# Reading an antibody interface with tobacco glutathione S-transferase PARB

A methionine sits beside a proline in a loop of the target, offering a long, flexible, nonpolar side chain for a binder to gather around. Nearby lie a strand bearing a phenylalanine and a helix with a hydrophobic face. The target is the GST N-terminal domain of glutathione S-transferase PARB from Nicotiana tabacum, and the binder is an antibody Fv with chains VH and VL.

Target sequence: MAIKVHGSPMSTATMRVAACLIEKELDFEFVPVDMASGEHKKHPYLSLNPFGQVPAFEDGDLKLFESRAITQYIAHVYADNG

Starting design: VH: QVQLQESGPGLVKPSETLSLTCTVSGFSISDHNAHWVRQAPGKGLEWLGVIYSDGNTRYNTPFTSRLTISVDTSKNQFSLKLSSVTAADTAVYYCARFTQTDFDHWGQGTLVTVSS VL: EIVLTQSPDFQSVTPKEKVTITCRASQSVANLLHWYQQKPDQSPKLLIKHVKILESGIPSRFSGSGSGTDFTLTINSLEAEDAATYYCQQYLWLPFTFGQGTKLEIK

Co-folded model of the target and the binder:
């Protein structure tokens, strides 16, 4: 599966990305980030999101962070689903 | 050792407020989200809501007007109040610790019966 | 709200048989699905997380599979202690929802 979303199901920003993918009928893997232990504030997670926030996003070799940038990418690259 | 224990009155009259306390040990509730789940006798599990470590709450839609979940970090307790109860609110009430992904520890549950 | 529909609701089973329980979601939940086991008069116990990852202490006869909307819990050689009610739970969408349950009894 080429698309991965790194984040937390309790995060509104993470849910926004997941909702966008599901509306586009795109398969993805959810990779949980342990925010209680501070995983999001440490390497290796910081290589995905250097601001230490969730979500982070992968599409093959492409890596993005910040939910608005991710949803804009999905809307542009996968526009054929709506 | 992580433990959660529900306590409160087992019998509540219709139209009154159901009030429960969950006392936790082995972890600080300031470090975890706390959830309430209930189960009517012979029925399945129903998620009620959550209080986040920052104090914000999210409630399941049917309960938004009647449910209050709160926390007292100094006592390592969180609580549930459900107002205007009816017989449909009769259930075993569980408090549960949510990790980043799952409910890894549950209280033993407490039966609350709503009856005249 | 995401509805999780389990099948079957109830099954009477013989020890050492293979048992399969399905969970179907009304909308994709990706891989954000857990299975819980609940024995009579007990709290639910986390069994399998993230579709297929066994929780610590869970016997290897339990396994899970699926993605998106269709998920399966398998018990490969049922033991008497596995008589319980099994629930799937999704955690992608709030409110979190559970399947209606599948009760297994020993013949």
């Amino acid at each position: 599966m080429a698309i991965k979303v790194h984040g937390s199901p309790m995060s509104t920003a993470t849910m926004r990305v997941a909702a966008c993918l599901i509306e586009k009928e795109l398969d993805f893997e959810f990779v949980p980030v342990d925010m209680a232990s501070g995983e999001h504030k440490k390497h290796p997670y910081l290589s995905l999101n250097p601001f230490g926030q969730v979500p982070a996003f992968e599409d093959g070799d492409l890596k993005l962070f910040e939910s608005r940038a991710i949803t804009q990418y999905i809307a542009h690259v996968y526009a054929d689903n709506g | 050792q992580v433990q959660l224990q529900e306590s409160g009155p087992g019998l509540v009259k219709p139209s009154e407020t159901l009030s429960l306390t969950c006392t936790v040990s082995g972890f600080s509730i300031s470090d975890h989200n706390a959830h309430w789940v209930r189960q009517a006798p012979g029925k399945g599990l129903e998620w009620l809501g959550v209080i986040y470590s920052d104090g914000n709450t999210r409630y399941n839609t049917p309960f938004t007007s009647r449910l209050t979940i709160s926390v007292d970090t100094s006592k390592n307790q969180f609580s549930l109040k459900l107002s205007s109860v009816t017989a449909a609110d009769t259930a075993v009430y569980y408090c549960a610790r949510f990790t980043q992904t799952d409910f890894d520890h549950w209280g033993q549950g407490t039966l609350v019966t709503v009856s005249s | 709200e995401i509805v999780l529909t389990q099948s079957p609701d109830f099954q009477s089973v013989t020890p050492k048989e293979k048992v399969t329980i399905t969970c179907r979601a009304s909308q994709s939940v990706a891989n954000l699905l857990h299975w819980y086991q609940q024995k009579p008069d007990q709290s639910p116990k986390l069994l399998i997380k993230h579709v297929k990852i066994l929780e610590s202490g869970i016997p290897s006869r339990f396994s899970g599979s699926g993605s998106g909307t269709d998920f399966t819990l398998t018990i490969n050689s049922l033991e008497a202690e596995d008589a319980a009610t099994y629930y799937c739970q999704q955690y992608l969408w709030l409110p979190f929802t559970f399947g209606q349950g599948t009760k297994l009894e020993i013949k």

Residues are numbered sequentially along each chain, not by an antibody scheme. All structures and effects on binding here are computational predictions, not measurements.

At the start, VH Val50, Tyr52 and Phe98 join VL Phe96 around target Met10. VL Asn31 and Leu32 meet target Phe30 on the strand, and VL Trp93 lies against target Ala19 and Ile22 on the helix. Each candidate makes one replacement in the running best, which is initially this design.

## The loop at target Pro9 and Met10

The candidate changing VL phenylalanine 96 to tryptophan is compared with the running best, and its predicted binding is about equivalent. Either ring at this CDR-L3 position rests against target Met10, so the larger one seems to add little. Elsewhere, VL Asn31 loses its packing against target Phe30. Phenylalanine stays.

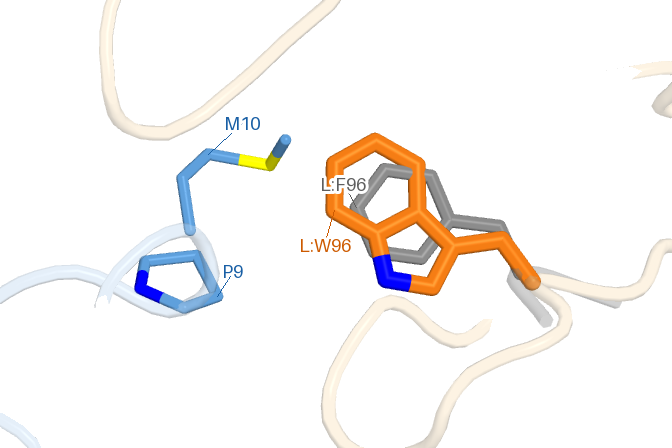
VL phenylalanine 96 to tryptophan beside target Pro9 and Met10, with the old side chain in gray, the new one in orange and target residues in blue. Throughout, dashed lines are the polar contacts of just the one model drawn; the text counts only contacts that most of the models share.

Changing VH phenylalanine 98 to glutamate, in CDR-H3, is classed by the prediction as strongly affinity-enhancing. The phenylalanine lies against target Pro9 and Met10, whereas the glutamate makes no lasting contact with the target. The gains appear in CDR-H2, where VH Ser53 reaches target Ala36 and VH Asn56 and Arg58 meet target Met10. Removing the ring may let that loop settle closer. This candidate becomes the running best.

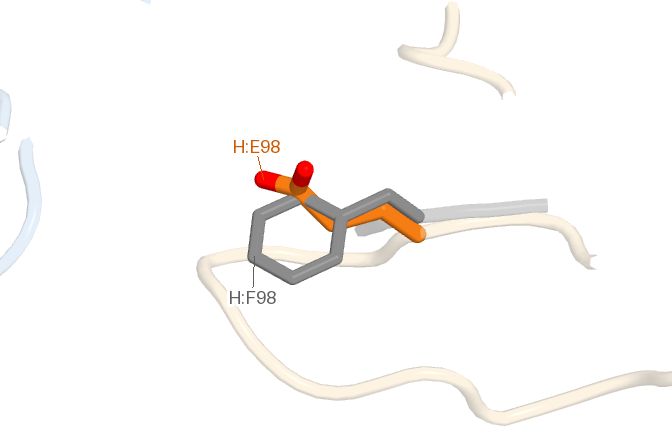
VH phenylalanine 98 to glutamate, with the old binder laid onto the new pose and no target residue near enough to draw.

Changing VL tyrosine 91 to serine, in CDR-L3, is likely an improvement in modelled binding. The tyrosine presses on target Pro9, which the serine only grazes. VH Thr101 now meets that proline and VH Gln100 reaches target Pro32, although VH Arg58 lets go of target Met10. The smaller side chain plausibly makes room for CDR-H3. Serine is carried forward with VH Glu98.

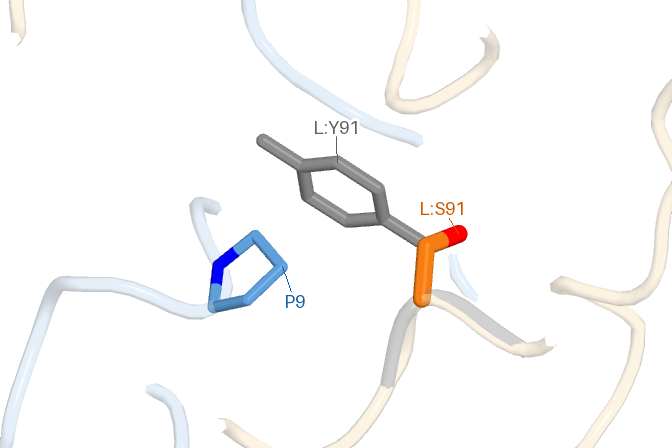
VL tyrosine 91 to serine, beside target Pro9.

## The helix and the strand at target Phe30

With VL leucine 92 changed to tryptophan, the binder is predicted to hold the target far less strongly. This CDR-L3 leucine bridges target Met15 on the helix and Phe30 on the strand. Tryptophan keeps both and adds target Ala18, while VL Leu32 gains target Pro9 and VL Leu94 gains target Met10. However, VL Trp93 loses target Ala19 and Ile22, and VH Thr101 loses target Pro32, suggesting that the bulky ring displaces other parts of the interface. Leucine stays.

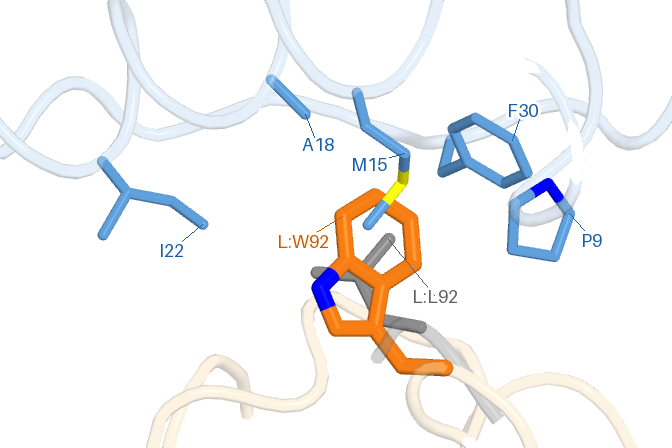
VL leucine 92 to tryptophan, among target Pro9, Met15, Ala18, Ile22 and Phe30.

Set against the running best, the candidate changing VL leucine 32 to arginine has far worse computed binding. The leucine, in CDR-L1, lies against target Phe30. With arginine, the binder cannot be placed reliably, so there are no new contacts to interpret. A long, charged side chain probably suits this nonpolar spot poorly, and the replacement is dropped.

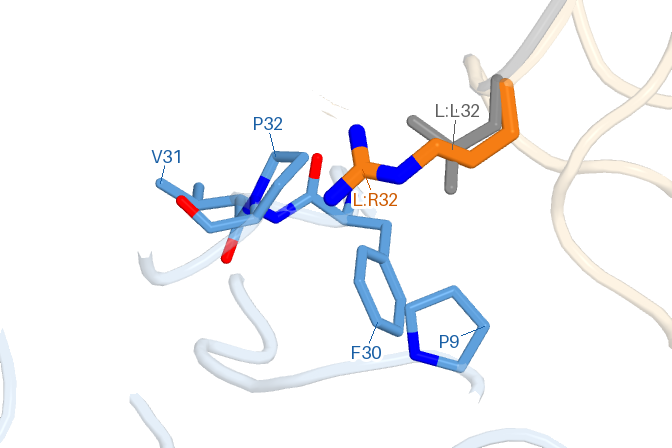
VL leucine 32 to arginine, laid onto the earlier design's pose near target Pro9, Phe30, Val31 and Pro32.

For VL asparagine 31 to phenylalanine, the predicted classification is strongly affinity-reducing. This CDR-L1 asparagine touches target Glu29 and Phe30 and forms a hydrogen bond to the backbone of the latter. A phenylalanine side chain cannot make that bond, which may be why the prediction finds no dependable arrangement for the complex. The running best is unchanged.

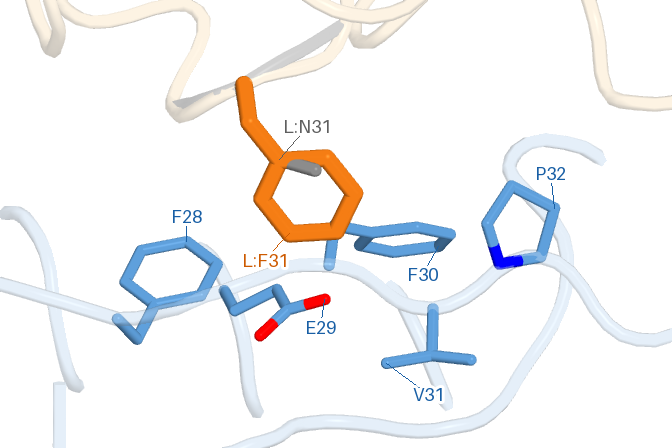
VL asparagine 31 to phenylalanine, laid onto the earlier design's pose along target Phe28 through Pro32.

Changing VL leucine 92 to phenylalanine is likely a large setback for predicted binding. The ring retains the leucine's contacts with target Met15 and Phe30 and extends to target Ala18, Ile22 and Phe28, but VL Trp93 loses target Ala19. As with tryptophan, a residue can touch more of the target while apparently spoiling the fit around it. The candidate is set aside.

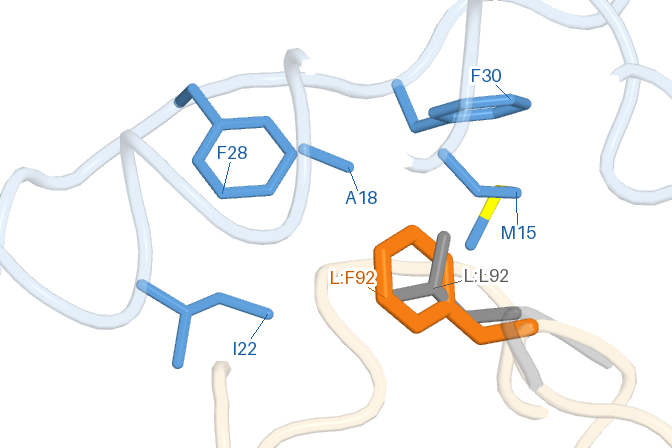
VL leucine 92 to phenylalanine, among target Met15, Ala18, Ile22, Phe28 and Phe30.

Bearing the change of VL asparagine 31 to leucine, the binder is expected to bind far less strongly. It adopts a different pose, with the leucine against target Leu64 and Phe65 instead of Glu29 and Phe30. Leucine is close to asparagine in size but lacks its amide. Taken with the phenylalanine result, this points to the backbone hydrogen bond as an anchor for the pose. Asparagine is retained.

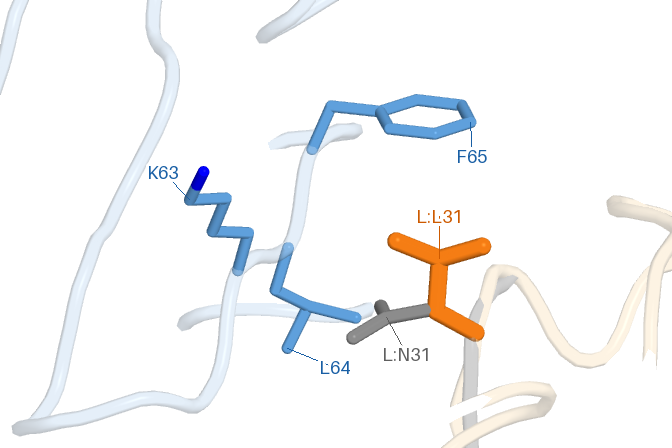
VL asparagine 31 to leucine near target Lys63, Leu64 and Phe65, with the old binder laid onto the new pose.

The candidate changing VL leucine 32 to phenylalanine is weighed against the running best, and its modelled binding is judged far worse. Where leucine sits against target Phe30, the aromatic variant yields no trustworthy placement. Hydrophobicity alone is evidently not enough. Both arginine and phenylalanine are larger than leucine, so limited room is a plausible shared cause. Leucine remains.

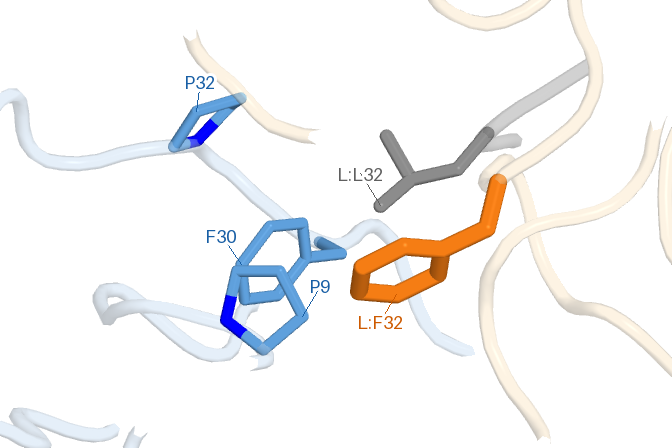
VL leucine 32 to phenylalanine, laid onto the earlier design's pose near target Pro9, Phe30 and Pro32.

## CDR-H1 and the region near target Ala36

Changing VH isoleucine 29 to valine is classed as roughly affinity-neutral in the prediction. Neither side chain at this CDR-H1 position keeps up a contact with the target. Elsewhere, VH Arg58 gains a hydrogen bond to the backbone of target Met10, with no clear benefit. The replacement is not carried forward.

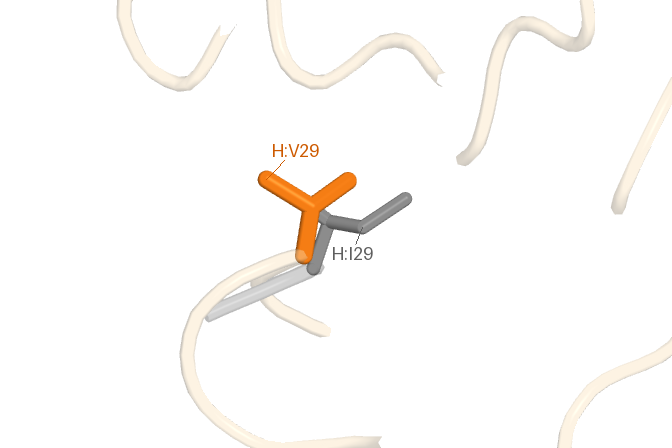
VH isoleucine 29 to valine, with no target residue close enough to show.

Changing VH histidine 32 to phenylalanine is likely a wash for computed binding. Both rings merely brush target Ala36 from CDR-H1. With so little surface involved, exchanging a polar ring for a nonpolar one presumably matters little. The running best keeps histidine.

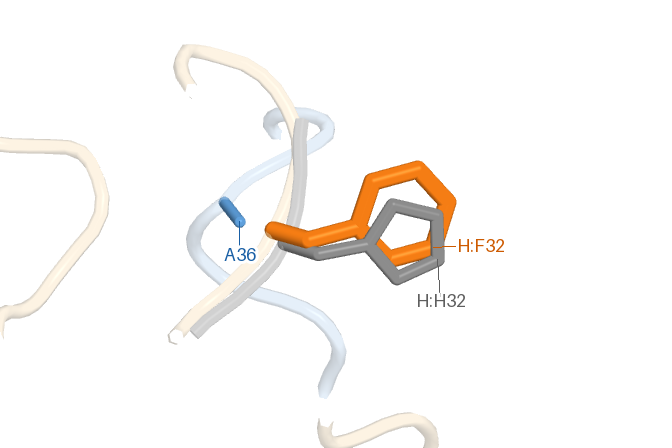
VH histidine 32 to phenylalanine, near target Ala36.

## CDR-H2 at target Met10

With VH tyrosine 52 changed to glutamine, the binder is predicted to bind more strongly. Both residues contact target Met10 from CDR-H2. With glutamine, VH Val50 and VL Leu94 also close against that methionine, and VH Arg58 forms a hydrogen bond to its backbone. The slimmer, flexible side chain may let its neighbors approach. The same hydrogen bond brings no clear gain in the VH Val29 candidate, so it is unlikely to be the whole explanation. This candidate becomes the running best.

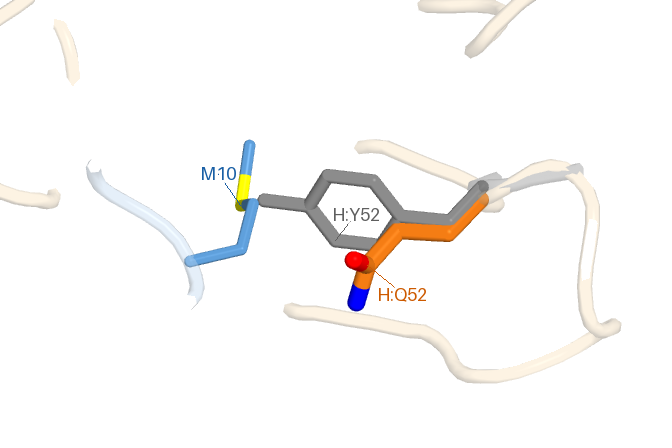
VH tyrosine 52 to glutamine, beside target Met10.

## The VL leucines at target Phe30

Compared with the running best, the candidate changing VL leucine 92 to tyrosine has far worse predicted binding. Tyrosine adds target Ala18, Ile22 and Phe28 to the leucine's contacts with target Met15 and Phe30. Meanwhile, VL Ser28 loses target Ile22 and VL Asn31 loses target Glu29. Every aromatic tried here gains contacts while other residues lose theirs, which suggests a space better sized for leucine. The replacement is dropped.

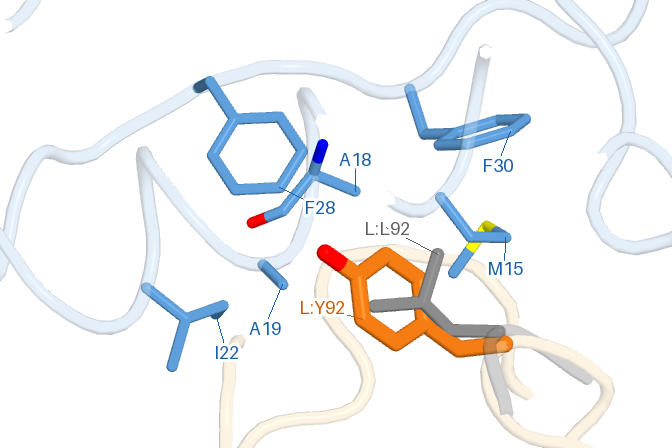
VL leucine 92 to tyrosine, among target Met15, Ala18, Ala19, Ile22, Phe28 and Phe30.

For VL leucine 32 to valine, the computed classification is about affinity-neutral. Valine preserves the contact with target Phe30. VL Trp93 gains target Ala18 and VL Phe96 gains target Pro9, while VL Ser28 loses target Ile22. Tolerance of a smaller aliphatic residue fits the idea that room here is limited. With no clear advantage to valine, leucine stays.

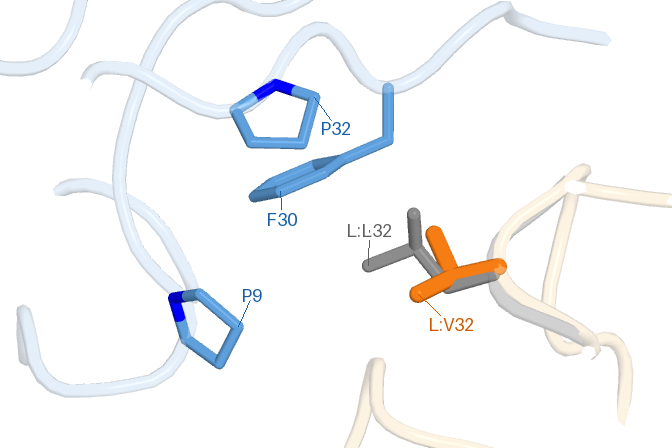
VL leucine 32 to valine, near target Pro9, Phe30 and Pro32.

## VH at the target's prolines and Met10

Changing VH threonine 101 to aspartate is likely a setback for modelled binding. The CDR-H3 threonine spans target Pro9 and Pro32, whereas aspartate reaches only the first. Threonine's methyl group suits nonpolar proline rings, and a carboxylate is probably costly to pull away from water beside them. Threonine is kept.

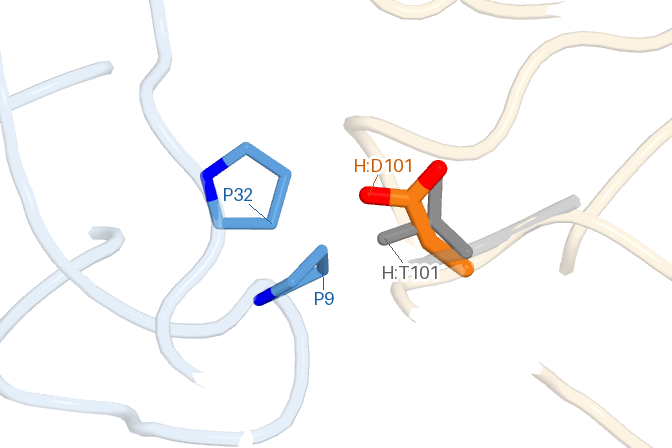
VH threonine 101 to aspartate, beside target Pro9 and Pro32.

Carrying the change of VH valine 50 to isoleucine, the binder is expected to bind with about the same strength. Both branched side chains meet target Met10 from CDR-H2, so an extra carbon seems tolerable. VH Arg58 loses its hydrogen bond to the backbone of target Met10, another hint that this bond is not decisive. Valine stays.

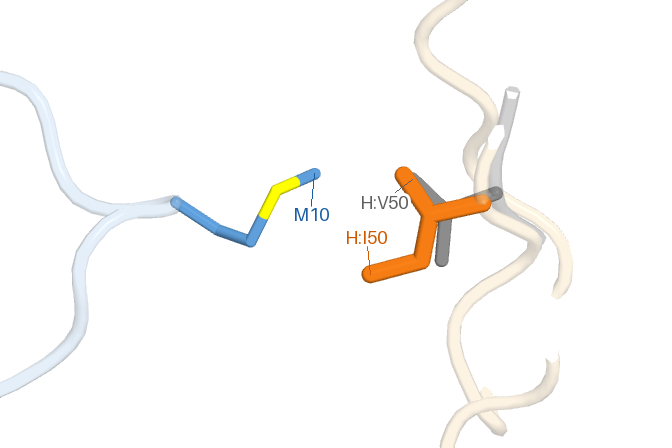
VH valine 50 to isoleucine, beside target Met10.

The candidate changing VH glutamine 100 to glycine is assessed against the running best, and its predicted binding is judged about equivalent. The CDR-H3 glutamine rests on target Pro32, which glycine hardly reaches. That contact seems to contribute little, perhaps because VH Thr101 also covers the proline. The running best is unchanged.

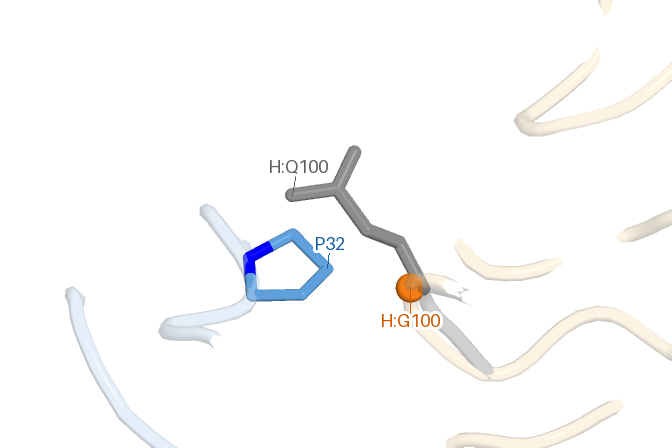
VH glutamine 100 to glycine, beside target Pro32.

## The whole interface

The best design overall combines VH phenylalanine 98 to glutamate, VL tyrosine 91 to serine and VH tyrosine 52 to glutamine. Its predicted binding is far better than that of the starting design, and its interface is modelled with confidence.

Final design: VH: QVQLQESGPGLVKPSETLSLTCTVSGFSISDHNAHWVRQAPGKGLEWLGVIQSDGNTRYNTPFTSRLTISVDTSKNQFSLKLSSVTAADTAVYYCARETQTDFDHWGQGTLVTVSS VL: EIVLTQSPDFQSVTPKEKVTITCRASQSVANLLHWYQQKPDQSPKLLIKHVKILESGIPSRFSGSGSGTDFTLTINSLEAEDAATYYCQQSLWLPFTFGQGTKLEIK

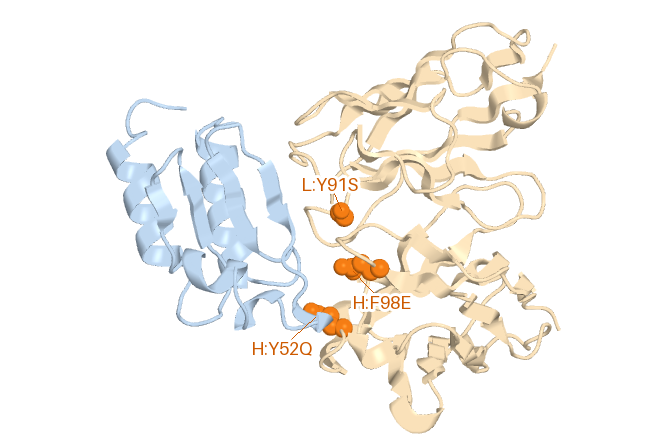
The final complex, with the target in pale blue, the binder in pale orange and the side chains that differ from the start as orange spheres.

Along the target's strand and helix, the predictions favor a close fit by VL. Position 31 calls for a side chain such as asparagine that can hydrogen-bond to the backbone of target Phe30. VL position 32 suits a compact aliphatic residue, leucine or valine. VL position 92 suits leucine, bridging target Met15 and Phe30 while VL Trp93 lies across target Met15, Ala19 and Ile22.

Around the target's loop, the predictions favor less aromatic bulk, with glutamate at VH 98, glutamine at VH 52 and serine at VL 91. Target Met10 is then surrounded by VH Val50 and Gln52 and by VL Leu94 and Phe96, while the small, uncharged VH Thr101 spans target Pro9 and Pro32. The replacements tried at VH 29, 32, 50 and 100 and at VL 96 make little difference.

The predictions argue against nonpolar replacements at VL 31, large side chains at VL 32, aromatic rings at VL 92 and aspartate at VH 101. Across this site, they favor side chains that leave their neighbors room to reach the target.